# Shaping a nanobody against a Rhizobium IPT/TIG domain protein

The surface in question lay on an IPT/TIG domain-containing protein from Rhizobium and was formed mainly by two loops, with neighbouring strand residues. One loop carried leucine and phenylalanine. The other ran from a leucine, through several small residues, to a methionine and a lysine.

Target sequence, possibly one domain of the protein: MSKDKAEAEVKIDSLDPDPVEAPLFANKNFKIVGHGFSNKDLEVFISTDKKGSNKISEIKMSIDGHTTTTDDFLMVIAKPELGAPMKTVLWVAVELNGKFQDAKEGFKVV

Starting nanobody (VHH): QVQLQESGGGLVQAGGSLRLSCAGSGRISSLYRVAWFRQAPGKEREFVSSIKMSEGSTVYRDSVKGRFTIARDNAANAVYLQMNSLKPEDTAVYYCAAIGDEPGTLYWGQGTQVTVSS

Backbone model:
């Protein structure tokens, strides 16, 4: 039941664009839409799974302008580097204070 | 499996041009990407440019965009880097890298020195 699940403080509703197609070796800006993004100590990363269990270090992620963003979106920059997976659709994930919050499928290295 | 050989490096005055070549021992047209990297003394190897072999789309490091052009020649089994308007900060050993579809499929060439004097 939905009542039995703890509600996360951060939720990802969508990616803009969807899918995000990020060229290997290039910066790719994109938007994450949802709520909870005014929280401090957010980390955004790319994972192989929906639980955020396997962070992909070869895809560098940073939050662009998060100190001035509203609660309902984040602007982020991804830079896939050598070794990034290229044959699968990956998950955009977020943690708050090191605790997994949510993930959304739709990131590809191209 | 694929062996790469760079050529075309040398000494050139600032504002000059060079064309680097990356030739493969095996067919390179089936690779995912061919890329150029460079490494200056005391610095980490950095990305310069890549070309996606299936469609020819290109990516450039910002500092070289508009000055460098990567191109493929499948008949010659080679990829080229045309470097125009060279600056002293472009001085480095330039490496060609062959990148396959499979994770971890990466082959480096031996490197070619480019020296740009002021």
């Amino acid at each position: 039941m939905s009542k039995d699940k703890a509600e996360a403080e951060v939720k990802i509703d969508s990616l803009d664009p969807d899918p995000v197609e990020a060229p290997l070796f290039a910066n790719k800006n994109f938007k994450i839409v949802g709520h909870g993004f005014s929280n401090k100590d957010l980390e955004v990363f790319i994972s192989t799974d929906k639980k955020g269990s396997n962070k992909i270090s070869e895809i560098k992620m940073s939050i662009d302008g998060h100190t001035t963003t509203t609660d309902d979106f984040l602007m982020v920059i991804a830079k896939p580097e050598l070794g990034a997976p290229m044959k699968t659709v990956l998950w955009v994930a977020v943690e708050l204070n090191g605790k997994f919050q949510d993930a959304k499928e739709g990131f590809k290295v191209v | 499996q694929v062996q790469l050989q760079e050529s075309g490096g040398g000494l050139v005055q600032a504002g000059g041009s060079l064309r680097l070549s990356c030739a493969g021992s095996g067919r390179i047209s089936s690779l995912y990407r061919v890329a150029w990297f460079r490494q200056a003394p005391g610095k980490e190897r950095e990305f310069v440019s890549s070309i996606k072999m299936s469609e020819g789309s290109t990516v450039y490091r910002d500092s070289v965009k508009g000055r460098f052009t990567i191109a493929r020649d499948n008949a010659a089994n080679a990829v080229y880097l045309q470097m125009n308007s060279l600056k002293p900060e472009d001085t480095a050993v330039y490496y060609c890298a062959a990148i396959g579809d499979e994770p971890g499929t990466l082959y480096w060439g031996q490197g070619t020195q480019v020296t740009v004097s002021s």

All structures and binding effects were computed, not measured, and may be mistaken. Numbering is sequential along each chain and follows no antibody scheme. A script chose the swaps, which fell in the binder's variable loops (CDRs), and each variant was made from and compared with the best design so far.

## 1. V59F

The CDR2 swap V59F gave a predicted loss. It replaced a compact side chain with an aromatic ring, but neither design could be placed reliably on the target, so no contact explained the result.

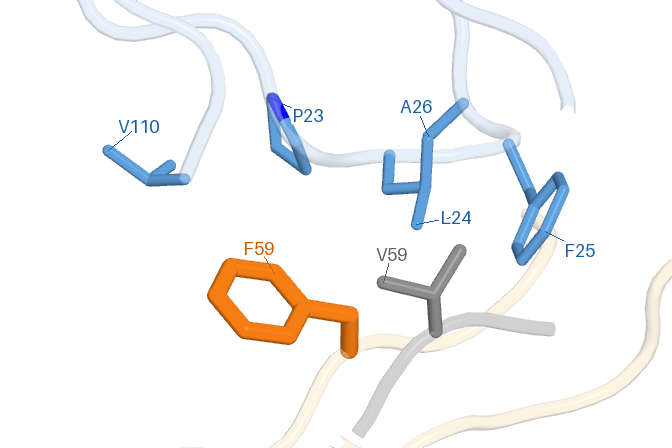
V59F near target P23, L24, F25, A26 and V110, with the old side chain gray, the new one orange and target residues blue. Here and below, any dashes link polar atoms that lie close in one sampled model; only those that persist from model to model count as bonds in the text.

## 2. Y32G

With Y32G in CDR1, the nanobody was predicted to bind worse. Glycine removes the ring and loosens the backbone, but the binding position remained uncertain, so neither effect could be blamed.

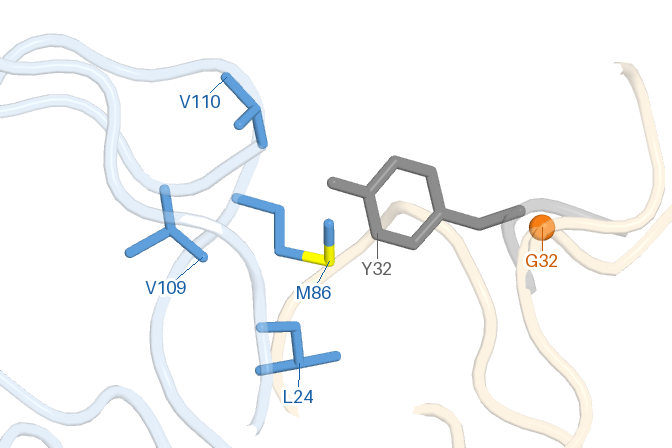
Y32G with target L24, M86, V109 and V110.

## 3. Y32V+A35S+I99K

Y32V+A35S+I99K came out behind in the prediction. CDR1 lost a ring and gained a serine, while CDR3 acquired a positive charge. There was still no dependable complex to interpret, and the starting design stayed in place.

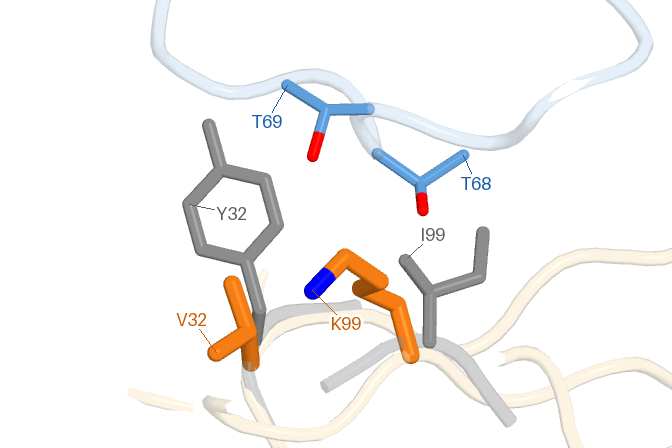
I99K and Y32V near target T68 and T69, with the old binder laid onto the new pose.

## 4. G104Q

G104Q, in CDR3, brought a predicted gain and became the best design so far. Where the glycine design had no settled placement, the new glutamine lay against target L82 and M86 and hydrogen-bonded to the backbone of target G83 and A84. Small residues tend to leave their backbone accessible, which probably suited the glutamine amide.

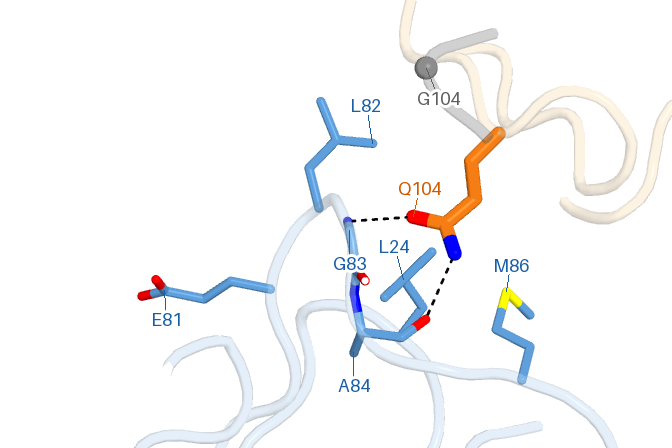
G104Q near target L82, G83, A84 and M86, with the old binder laid onto the new pose.

## 5. R33Y+Q104L

R33Y+Q104L made the modelled interaction much stronger. In CDR1, arginine had only grazed target P23 and V110. Tyrosine fitted against target L24, F25 and V110 and hydrogen-bonded to the backbone of L24 and V110, plausibly matching a site that mixed nonpolar side chains with exposed backbone. In CDR3, leucine gave up the glutamine's hydrogen bonds and rested against target M86 and K87.

The binder also shifted. Its Y32, A35 and F37 picked up target K87, F25 and L82, respectively, while its F47, V59 and I99 let go of target A26, P23 and F25. Neither swap could be credited alone, and both were carried forward.

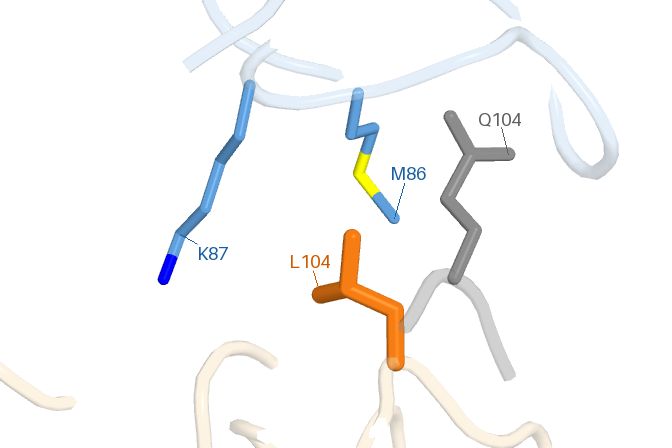
Q104L near target M86 and K87, with the old binder laid onto the new pose.

## 6. V59A+I99F+L104Y

A large predicted loss followed V59A+I99F+L104Y. In CDR2, alanine kept target F25 but no longer reached A26. In CDR3, position 99 exchanged target M86 for L24, F25 and L82, and position 104 exchanged target M86 and K87 for G83. Binder Y33 and A35 both lost target F25, suggesting that the added bulk might have displaced CDR1.

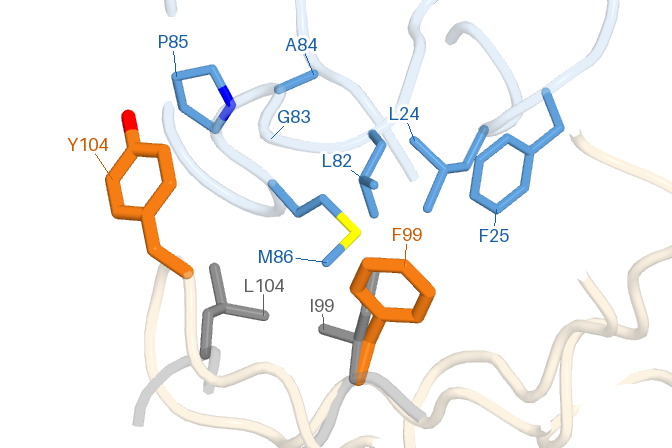
L104Y and I99F near target L24, F25, L82, G83 and M86, with the old binder laid onto the new pose.

## 7. Y32R+D101Y

Y32R+D101Y was predicted to bind far worse. Binder Y32 had lain against target M86, K87 and V110, and D101 in CDR3 had formed a salt bridge with that lysine. The variant had no reliable placement. Removing an acid while adding a positive charge near a lysine was a plausible cause.

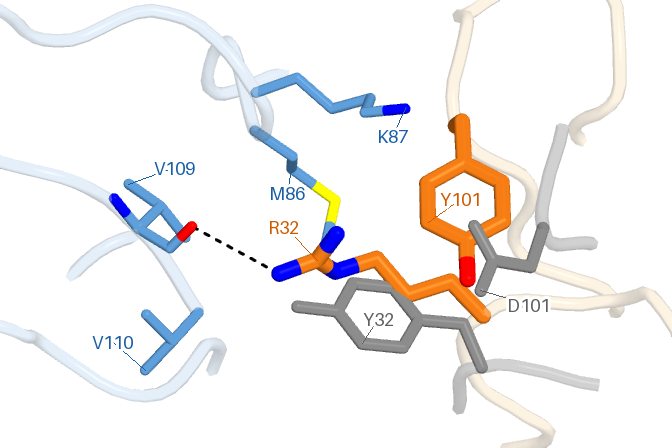
Y32R and D101Y with target M86, K87, V109 and V110.

## 8. K52V+I99V+L106Y

The prediction put K52V+I99V+L106Y far behind. Beforehand, K52 in CDR2 had only brushed target V110, while I99 and L106 in CDR3 had met target M86 and L82, respectively. Resizing those CDR3 side chains may have spoiled their fit, but the variant gave no trustworthy complex in which to check.

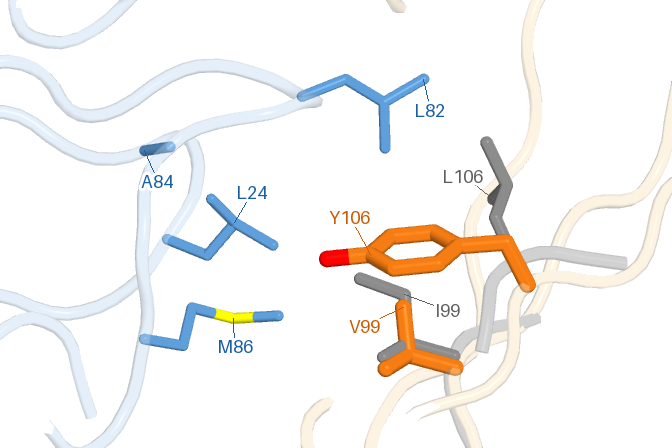
L106Y and I99V near target L24, L82, A84 and M86, with the variant laid onto the earlier design's pose.

## 9. Y33I

Y33I weakened the modelled interaction. Isoleucine still touched target L24 but lacked the tyrosine's backbone hydrogen bonds and its contact with target F25 and V110. Binder A35 also lost target F25, and binder L104 lost target K87. This single swap suggested that hydrophobicity alone was not enough at position 33.

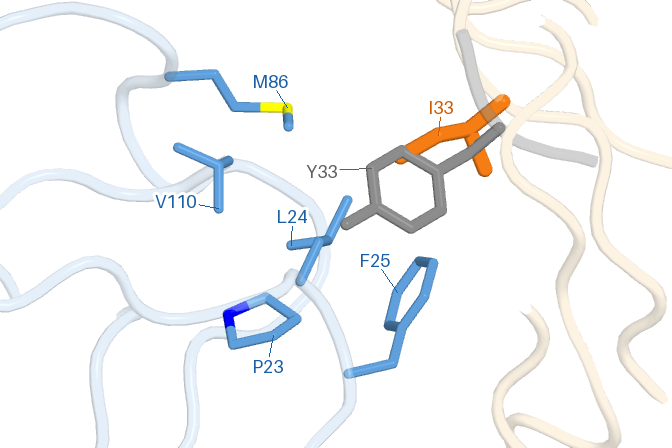
Y33I among target P23, L24, F25, M86 and V110.

## 10. S50T+I99L

S50T+I99L produced a large predicted loss. In CDR2, threonine touched target F25 as serine had, but leucine 99 merely skimmed target L24 and M86, where isoleucine had sat against M86. Binder Y33 and A35 lost target F25, and binder L104 lost target K87. An extra methyl group and a moved branch were apparently enough to unsettle the wider interface.

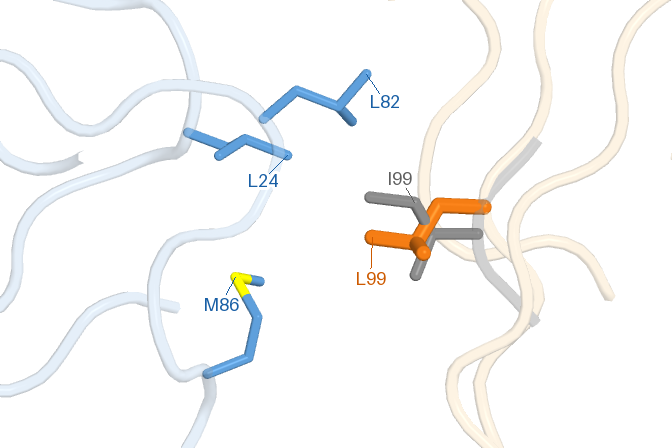
I99L beside target L24, L82 and M86.

## 11. L104W

With L104W, the binder came out behind in the prediction. Tryptophan kept target M86 but traded K87 for G83. Binder I99 gained target F25 and L82, and binder D101 added close contact with target K87, yet these additions did not compensate. The contacts offered no clear reason for the loss.

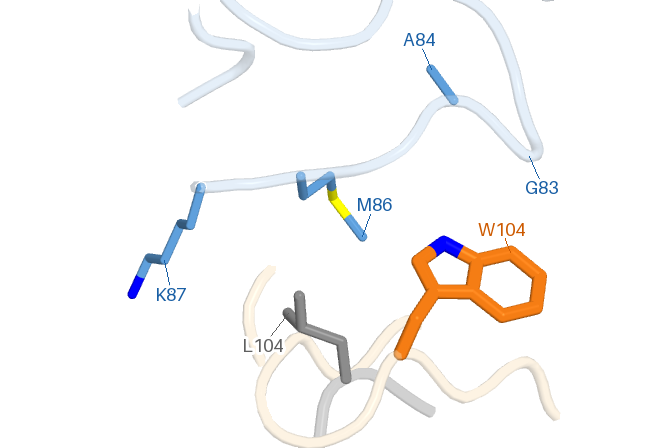
L104W beside target G83, A84, M86 and K87.

## 12. L106I

L106I was predicted to bind worse. Both isomers touched target L82, so the visible changes lay elsewhere. Binder L104 lost target M86 and K87, although binder I99 gained target F25 and L82 and binder D101 settled against K87. Branching closer to the backbone may have repositioned CDR3.

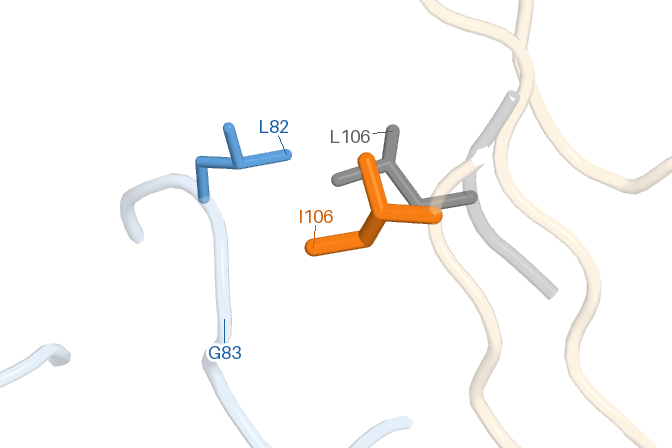
L106I next to target L82 and G83.

## 13. L31F+E55D+L104Q

L31F+E55D+L104Q came out ahead in the prediction. The restored glutamine gave up leucine's contact with target K87, kept M86 and hydrogen-bonded to the backbone of target A84 and M86. Binder I99 added target F25 and L82, and binder D101 drew against target K87.

Positions 31 in CDR1 and 55 in CDR2 had no consistent contact before or after. Glutamine was therefore the likeliest contributor, though indirect effects of the other swaps could not be excluded. All three entered the best design so far.

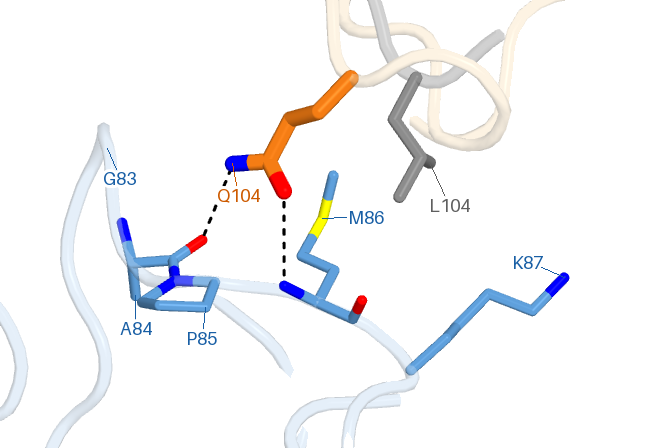
L104Q along target G83, A84, P85, M86 and K87.

## 14. Y32H+Y33R+L106E

The modelled interaction got weaker with Y32H+Y33R+L106E. The binder adopted a different pose, in which histidine 32 made no lasting contact and arginine 33 retained only target F25. Glutamate 106 left target L82 for N27, touching it and hydrogen-bonding to its side chain and backbone. These polar contacts apparently could not replace what the tyrosines and leucine had supplied.

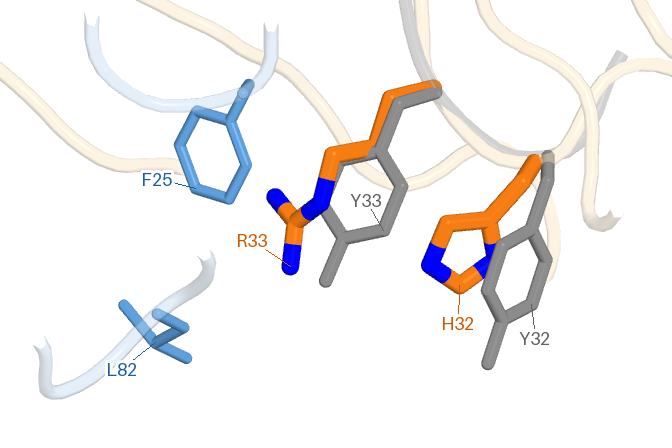
Y33R and Y32H near target F25 and L82, with the old binder laid onto the new pose.

## 15. Y32F+E102G+L106I

Y32F+E102G+L106I led to a large predicted loss. Phenylalanine preserved contact with target M86, K87 and V110, and isoleucine with target L82, but glycine 102 in CDR3 removed a salt bridge to target K87. Binder Q104 lost its backbone hydrogen bonds and I99 lost target M86, while binder K52 gained a hydrogen bond to the target's V110 backbone. The missing charge and a looser loop were plausible causes, although L106I had already been unfavorable alone.

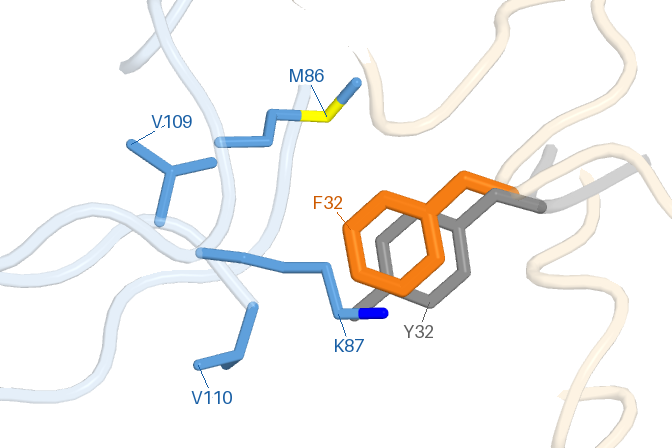
Y32F beside target M86, K87, V109 and V110.

## 16. Y32N+Y33F+L106Y

With Y32N+Y33F+L106Y, the nanobody was predicted to bind much worse. Asparagine 32 scarcely reached target M86 and K87. Phenylalanine 33 touched target L24, M86 and V110, but lost F25 and the backbone hydrogen bonds. Tyrosine 106 kept target L82 and added a hydrogen bond to the G83 backbone, while binder A35 lost target F25 and binder I99 lost target L82. The reduced CDR1 contact probably outweighed the new bond.

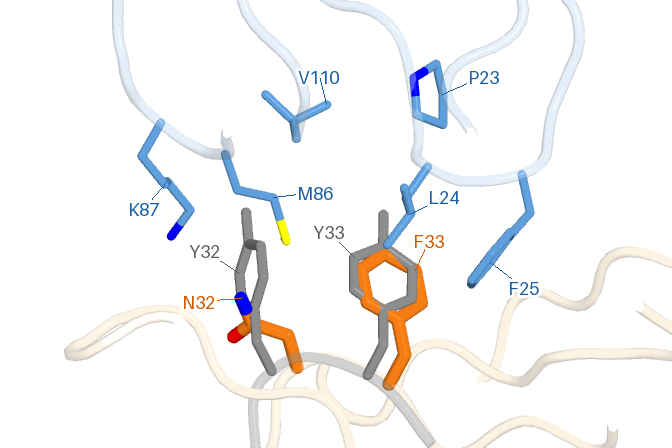
Y33F and Y32N among target L24, F25, M86, K87 and V110.

## 17. Q104K

Q104K resulted in a predicted loss. Glutamine had touched target M86 and bonded to the backbone of A84 and M86, whereas lysine found no steady partner. Binder I99 also lost target M86. A long polar side chain seemed insufficient here without the amide, which can both donate and accept hydrogen bonds.

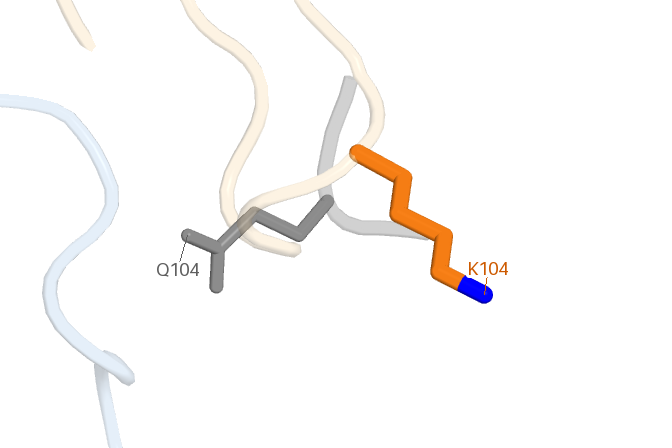
Q104K with the old binder laid onto the new pose and no target residue close enough to be drawn.

## 18. V59F+D101Q

V59F+D101Q fell far behind in the prediction. Phenylalanine met target P23 in place of valine's F25 and A26, and binder A35 lost target F25. Glutamine 101 still touched target K87 but, being neutral, formed no salt bridge. The extra bulk, the missing charge or both could have been responsible.

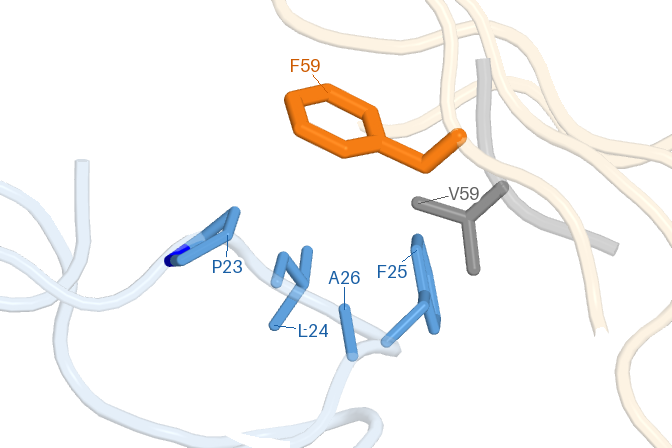
V59F near target P23, L24, F25 and A26.

## 19. Y33M

Y33M made the modelled interaction weaker. Methionine reached target L24 and F25 but lost V110 and the tyrosine's backbone hydrogen bonds. Binder Y32 picked up a hydrogen bond to the target's V110 backbone, while binder A35 lost target F25. As with isoleucine, a nonpolar replacement appeared to do only part of tyrosine's job.

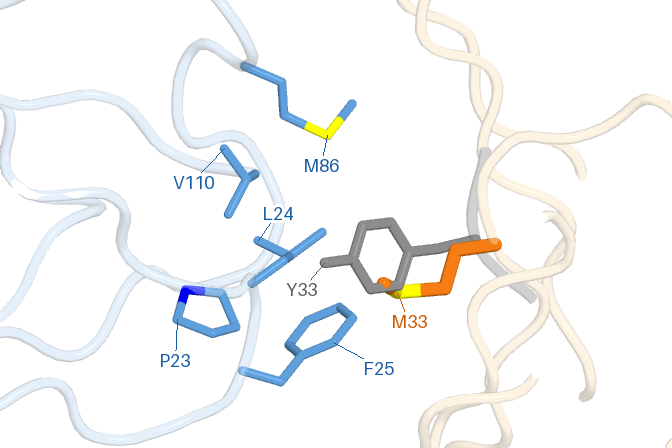
Y33M among target P23, L24, F25, M86 and V110.

## What this target wants from a binder

The best design overall was variant 13, which differed from the start by L31F+R33Y+E55D+G104Q. It was predicted to bind far better than the starting nanobody, with a confidently modelled interface.

Final sequence: QVQLQESGGGLVQAGGSLRLSCAGSGRISSFYYVAWFRQAPGKEREFVSSIKMSDGSTVYRDSVKGRFTIARDNAANAVYLQMNSLKPEDTAVYYCAAIGDEPQTLYWGQGTQVTVSS

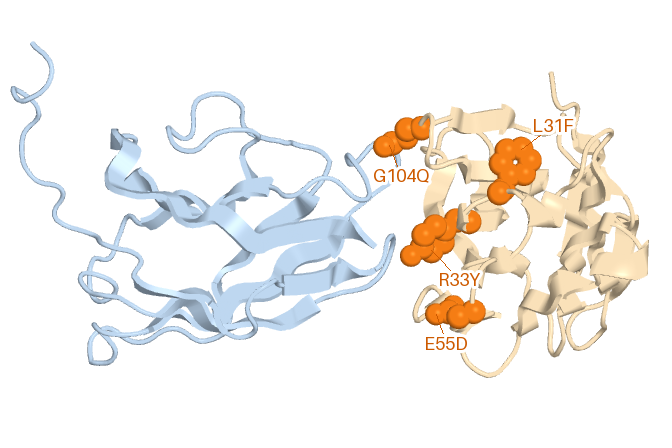
The whole final complex, with the target pale blue, the binder pale orange and side chains that differ from the start as orange spheres.

The predictions favored a binder that covered the target's nonpolar side chains while hydrogen-bonding to the backbone beside them. Single swaps gave the clearest support to tyrosine at binder position 33, spanning target L24, F25 and V110, and to glutamine at 104, along target A84 and M86. They also favored leucine over isoleucine at 106, against target L82.

Around these, the preferred design surrounded target F25 with small or compact side chains at A35, S50 and V59 and the framework rings F37 and F47. Binder I99 bridged target F25, L82 and M86, and framework F37 and W108 helped cover L82. Near target K87, the predictions favored an aromatic residue at binder position 32 and acids at 101 and 102, though that evidence came mostly from combined swaps.

The changes to avoid, by the same predictions, were replacing binder Y33 with a purely nonpolar side chain and putting lysine or a bulky ring at 104. With less certainty, they also included removing either acid and reshaping positions 59 or 99. Even conservative swaps could disturb contacts elsewhere, and new contacts often failed to bring a predicted gain.